# Nanobody replacements against an anti-sigma factor

Target, an anti-sigma factor: MATVELRFSALPEHVRTARLVAAAVARRAGVDEAVLDEVRLAVGEACTRAVGLHQHVGITAPVKVSLIEEEKQFSIEVGDEAPHAVPGVKTSGDAVDELEAEEDEMGLAVISGLVDDVEVSAGEDGGLIRMTWPTASAVLPPI

Starting nanobody, numbered sequentially along the chain: EVQLVESGGGVVQPGGSLRLSCVASRITSGYNDMAWYRQTPGNQRDWLATILDTGSPKYADSVKGRFTVSRDNAKNTVYLQMNSLRPEDTALYYCRDTDYNYWGQGTLVTVSS

All structures and binding outcomes here are computed predictions, not measurements.

Step 1. What does R96I, in the binder's CDR3, do to target engagement? Result: Engagement is predicted to be far weaker. Binder R96 forms a salt bridge with target E45, whereas the isoleucine variant cannot be placed reliably on the target. A short hydrocarbon offers no partner for that negative charge, which may explain the loss. The starting design stays.

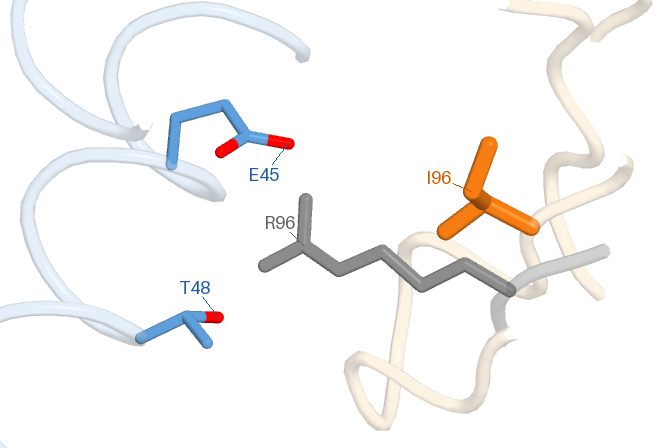
R96I beside target E45 and T48, with the old side chain gray, the new one orange and target residues blue. In every panel, a dashed line is a polar contact in that particular model; the discussion ignores those that don't recur across predictions.

Step 2. Does Y31E+T98S, in CDR1 and CDR3, leave less affinity than the best design so far? Result: No, predicted affinity is higher. Binder Y31 has a backbone hydrogen bond with target R16; E31 forms a salt bridge there and a backbone hydrogen bond with target R19. Binder S98 keeps the backbone bond to target T48 and adds a hydrogen bond to target E45. Either could help, so neither takes sole credit. Both are carried forward.

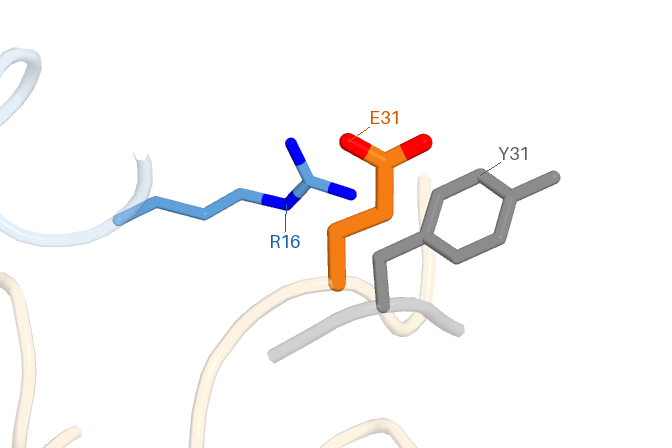
Y31E beside target R16.

Step 3. Is D33Y+D53A, in CDR1 and CDR2, an improvement or a regression in binding? Result: A large predicted regression. Both binder aspartates pair with target R19, and D53 also pairs with target R40. No dependable binding geometry emerges for the variant. Removing so much negative charge opposite arginines is a plausible cause, though the replacements cannot be judged separately. Both are dropped.

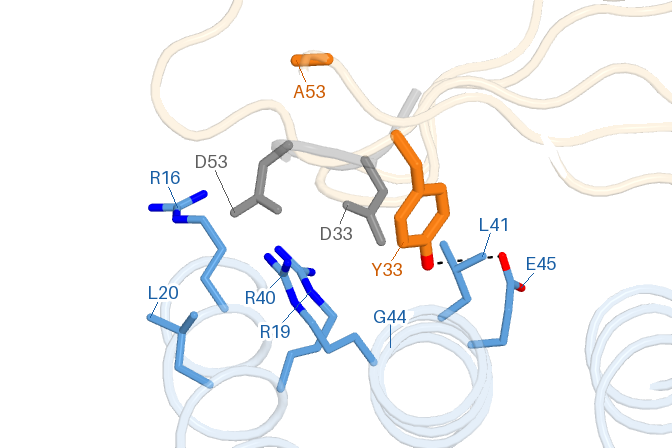
D33Y+D53A amid target residues including R16, R19, R40 and L41.

Step 4. What effect does R96G, in CDR3, have on affinity? Result: Computed affinity falls sharply. Glycine has no side chain to pair with target E45, and the binder's placement again becomes uncertain. Since isoleucine fares similarly, the missing salt bridge is the likely common cause. R96 stays.

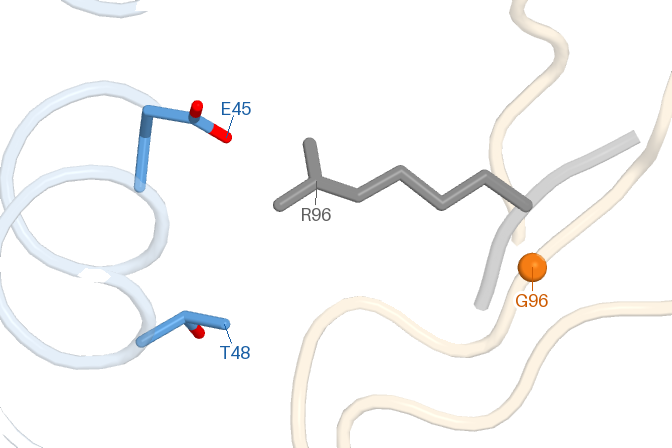
R96G near target E45 and T48.

Step 5. How does D33F, in CDR1, affect the thermodynamic favourability of binding? Result: It is predicted to go up. The binder trades a salt bridge with target R19 for packing against target R19, R40 and L41. An aromatic ring can lie against both leucine and the long side chains of arginines, which apparently repays the lost charge in this setting. F33 is adopted.

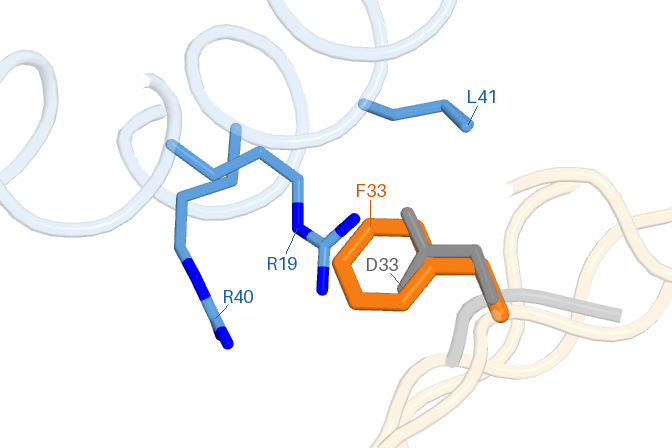
D33F with target R19, R40 and L41.

Step 6. Is complex formation favoured or disfavoured by D99Y, in CDR3? Result: Disfavoured, according to the prediction. Binder D99 pairs with target R19, while tyrosine rests against target R16 instead. Nearby contacts shift: binder S98 loses its backbone bond to target T48, and binder Y100 leaves target P12. New contacts elsewhere seem not to compensate, and D99 stays.

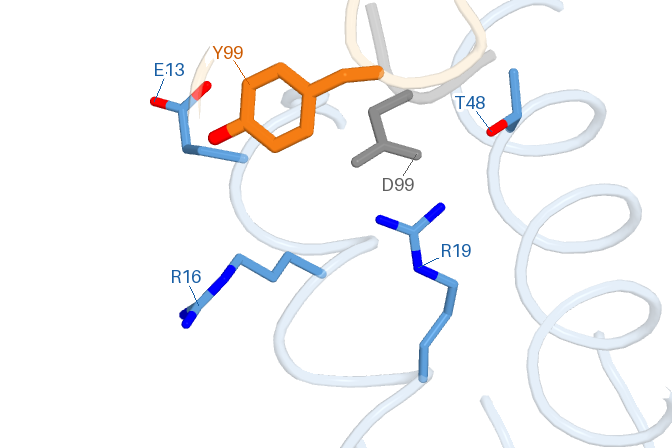
D99Y among target E13, R16, R19 and T48.

Step 7. What is the consequence of K58V, in CDR2, for target engagement? Result: Stronger engagement is expected. Valine gives up lysine's salt bridge to target E38 and sits against target D37 and L41. Binder W47 now meets L41 too, although some packing elsewhere is lost. Better nonpolar cover for this leucine may outweigh the ion pair. V58 is carried forward.

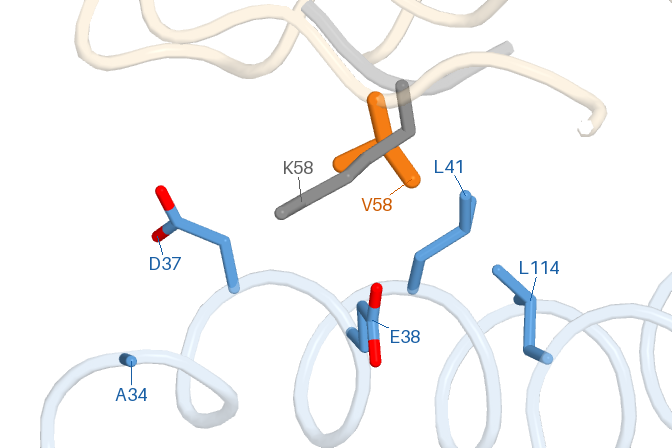
K58V with target A34, D37, E38, L41 and L114.

Step 8. Does the CDR1 variant G30S retain less affinity than the best design so far? Result: No, modelled affinity is about the same. Neither glycine nor serine makes a lasting contact with the target, so the added hydroxyl has no evident partner there. G30 stays.

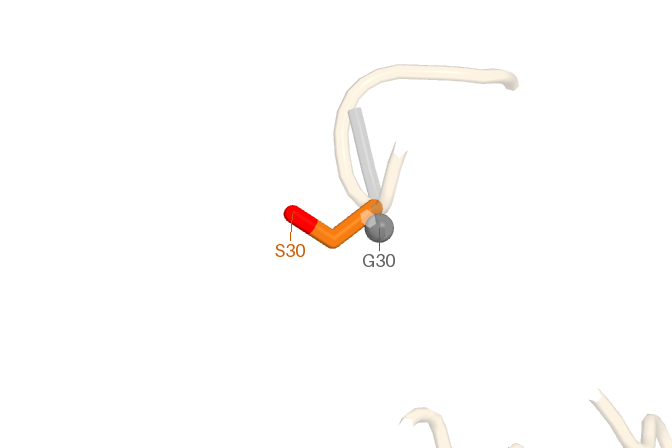
G30S, with no target residue close enough to draw.

Step 9. Does S56R, in CDR2, improve binding or set it back? Result: Neither; it is predicted to perform on par. A hydrogen bond to target D37 becomes a salt bridge, and binder Y37 regains contact with target M106. The cost of ordering and desolvating a long, charged side chain may cancel the gain. S56 stays.

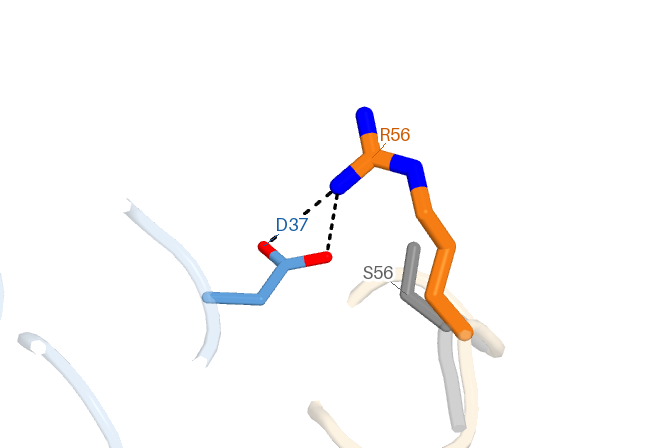
S56R beside target D37.

Step 10. How does affinity respond to L52P, in CDR2? Result: Predicted affinity decreases greatly. Leucine lies against target D37, whereas proline only grazes target R40. Binder S56 also changes to a backbone hydrogen bond with D37. Lost packing is a likely cause, and proline's rigid backbone may add strain to the loop. L52 is retained.

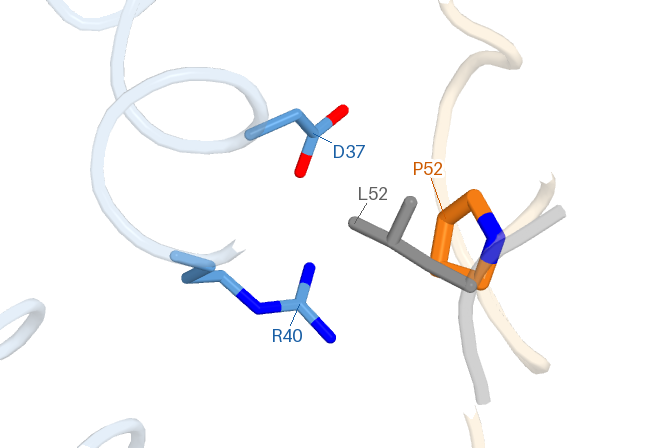
L52P near target D37 and R40.

Step 11. What happens to the thermodynamic favourability of binding with R96Y, in CDR3? Result: It goes down in the model. The salt bridge to target E45 disappears and the binder docks differently, with tyrosine hydrogen-bonding to target H14 and touching both it and T17. These contacts apparently cannot substitute for the original charge pair. R96 stays.

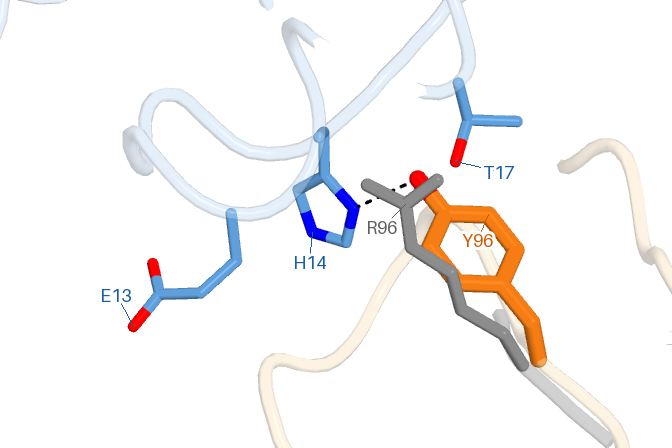
R96Y with target E13, H14 and T17, the old binder laid onto the new pose.

Step 12. Does L52S+N101G, in CDR2 and CDR3, favour or disfavour complex formation? Result: Formation is predicted to be strongly disfavoured. Serine loses leucine's packing against target D37 and merely brushes target R40. Binder position 101 has only marginal contact before and after. The resemblance to step 10 points toward position 52, but a contribution from a looser CDR3 cannot be excluded. Neither replacement is kept.

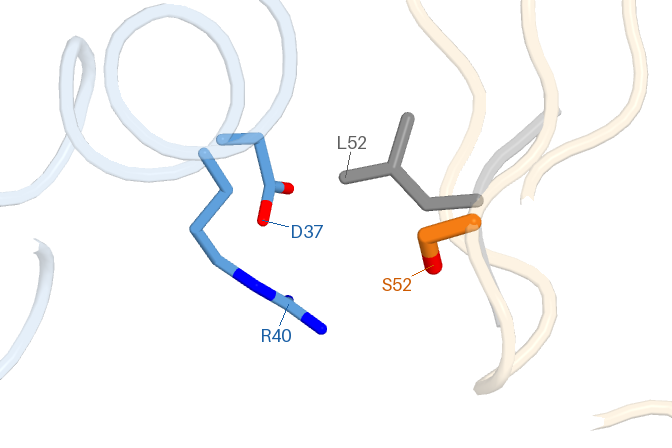
L52S near target D37 and R40.

Step 13. What follows for target engagement from V58L, in CDR2? Result: Essentially no change is predicted. Leucine keeps valine's contacts with target D37 and L41 and also reaches target E38. Either aliphatic side chain seems to cover this patch adequately. V58 stays.

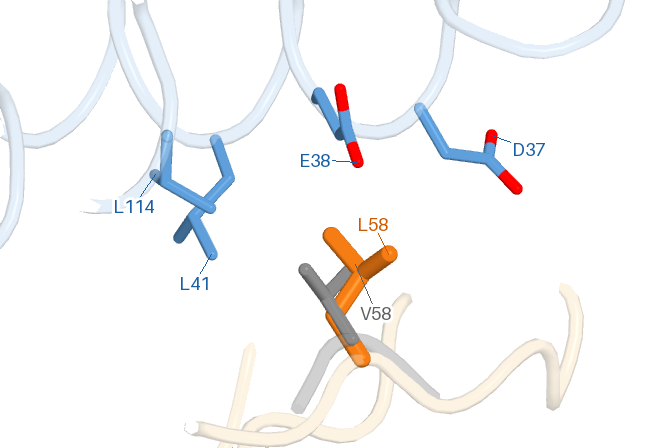
V58L with target D37, E38, L41 and L114.

Step 14. Does F33D, in CDR1, leave less affinity than the best design so far? Result: No, the variant is computed to hold more. Aspartate restores the salt bridge to target R19, while binder L52 takes up packing against target R40 and L41, which the ring had touched. Binder D53 switches from target R40 to R16, and binder E31 loses its bridge to R16. This reverses step 5, with only K58V adopted in between. The preference may therefore depend on the neighbouring side chains, though the contacts do not settle why. D33 is carried forward.

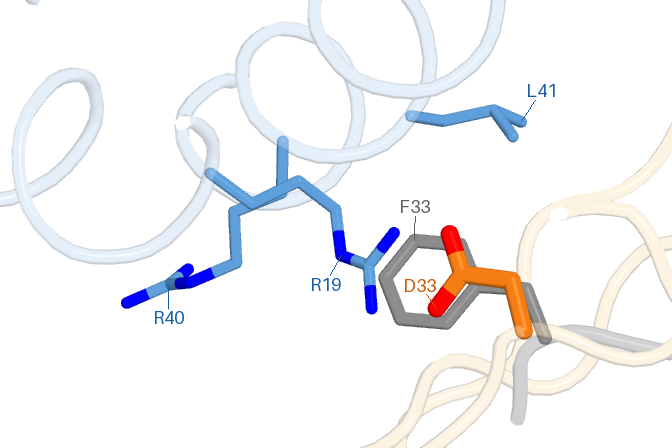
F33D with target R19, R40 and L41.

Step 15. For binding, is S98N, in CDR3, an improvement or a regression? Result: Neither, as modelled. Asparagine keeps the backbone bond to target T48 and adds a hydrogen bond to target E45, while binder R45 gains a salt bridge to target E103. Such polar contacts replace bonds to water, which may leave little net benefit. S98 stays.

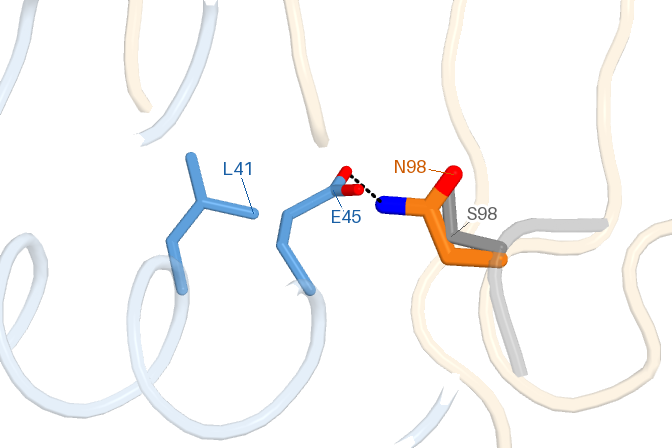
S98N near target L41 and E45.

Step 16. What is the effect of D99G, in CDR3, on affinity? Result: A large decrease is predicted. Binder D99 touches target V15, pairs with target R19 and has a backbone hydrogen bond with target T48. Glycine only skims target P12, and binder D33 also stops packing against R19. The aspartate appears to secure this part of the interface, and it is retained.

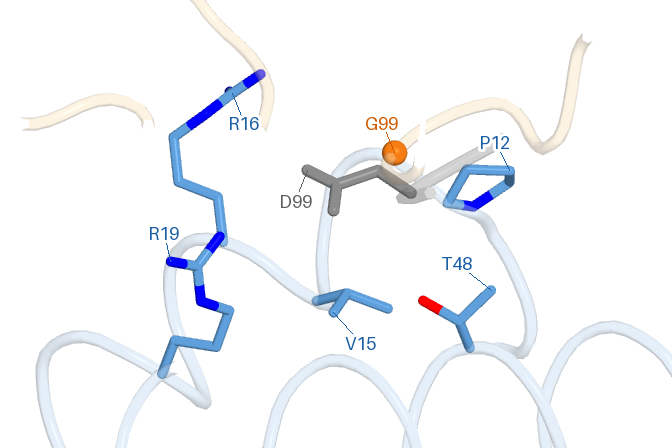
D99G among target P12, V15, R16, R19 and T48.

Step 17. How is the thermodynamic favourability of binding affected by S29F+D33F, both in CDR1? Result: It is expected to go down. Binder position 29 has no persistent target contact either way. F33 again meets target R19, R40 and L41, but binder L52 loses L41, and binder D53 exchanges its bridges to target R16 and R19 for R40. This largely mirrors step 14, so F33 could account for the decline, while the effect of F29 remains unknown. Both are dropped.

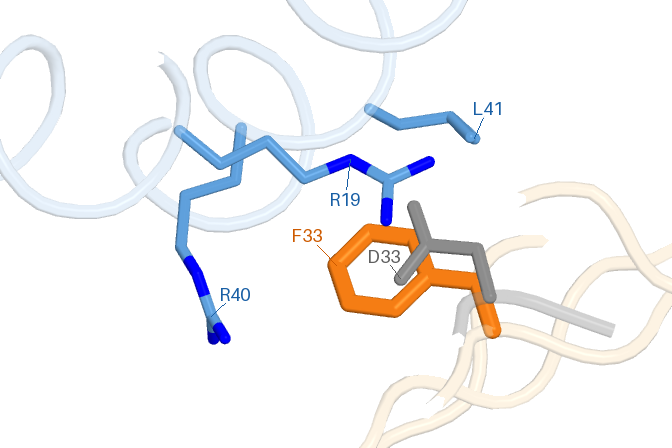
D33F beside target R19, R40 and L41.

Step 18. With V58 and D33 now in place, is complex formation favoured or disfavoured by D99Y, in CDR3? Result: It is again predicted to be disfavoured. Tyrosine lies against target V15 and R16 and hydrogen-bonds to target R19, but the salt bridge and the backbone bond to target T48 are gone. Together with steps 6 and 16, this suggests that the site prefers a compact acid. D99 stays.

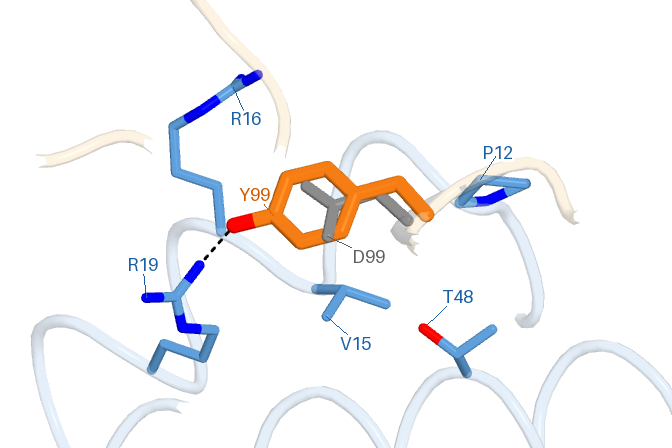
D99Y among target P12, V15, R16, R19 and T48.

The best design overall comes from step 14. It carries Y31E+K58V+T98S and is predicted to bind far better than the start, with a confidently modelled interface.

Final sequence: EVQLVESGGGVVQPGGSLRLSCVASRITSGENDMAWYRQTPGNQRDWLATILDTGSPVYADSVKGRFTVSRDNAKNTVYLQMNSLRPEDTALYYCRDSDYNYWGQGTLVTVSS

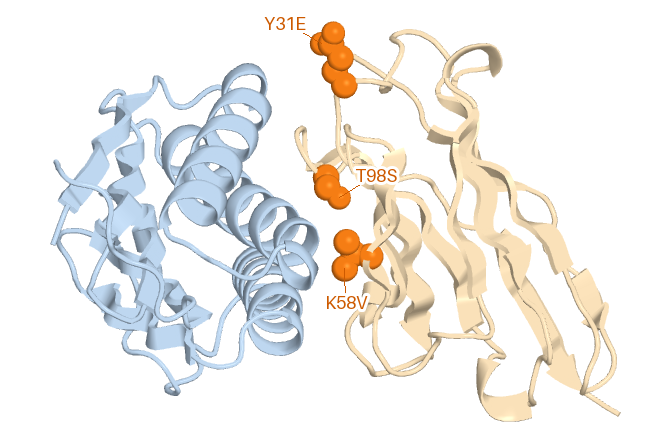
The whole final complex, with the target pale blue, the binder pale orange and side chains that differ from the start as orange spheres.

Against this target, the predictions favour matched charges in the binder's CDR3: arginine at 96 facing target E45, and aspartate at 99 facing target R19. Binder D33 and D53 add negative charge near target R19, with D53 also reaching R16, although the choice between aspartate and phenylalanine at 33 appears to depend on context. Binder E31 and S98 are supported only as a pair, and asparagine serves about as well at 98.

Around target D37 and L41, the predictions favour aliphatic packing from the binder: leucine at 52 and valine or leucine at 58, with W47 and T50 also covering L41. Binder framework residues R45 and W103 rest against target M106, though neither is varied here. The predictions argue against removing the charge at 96 or 99, removing the acids at 33 and 53 together, or giving up leucine's packing at 52. Extra polar contacts at 56 or 98 bring no clear gain in predicted binding.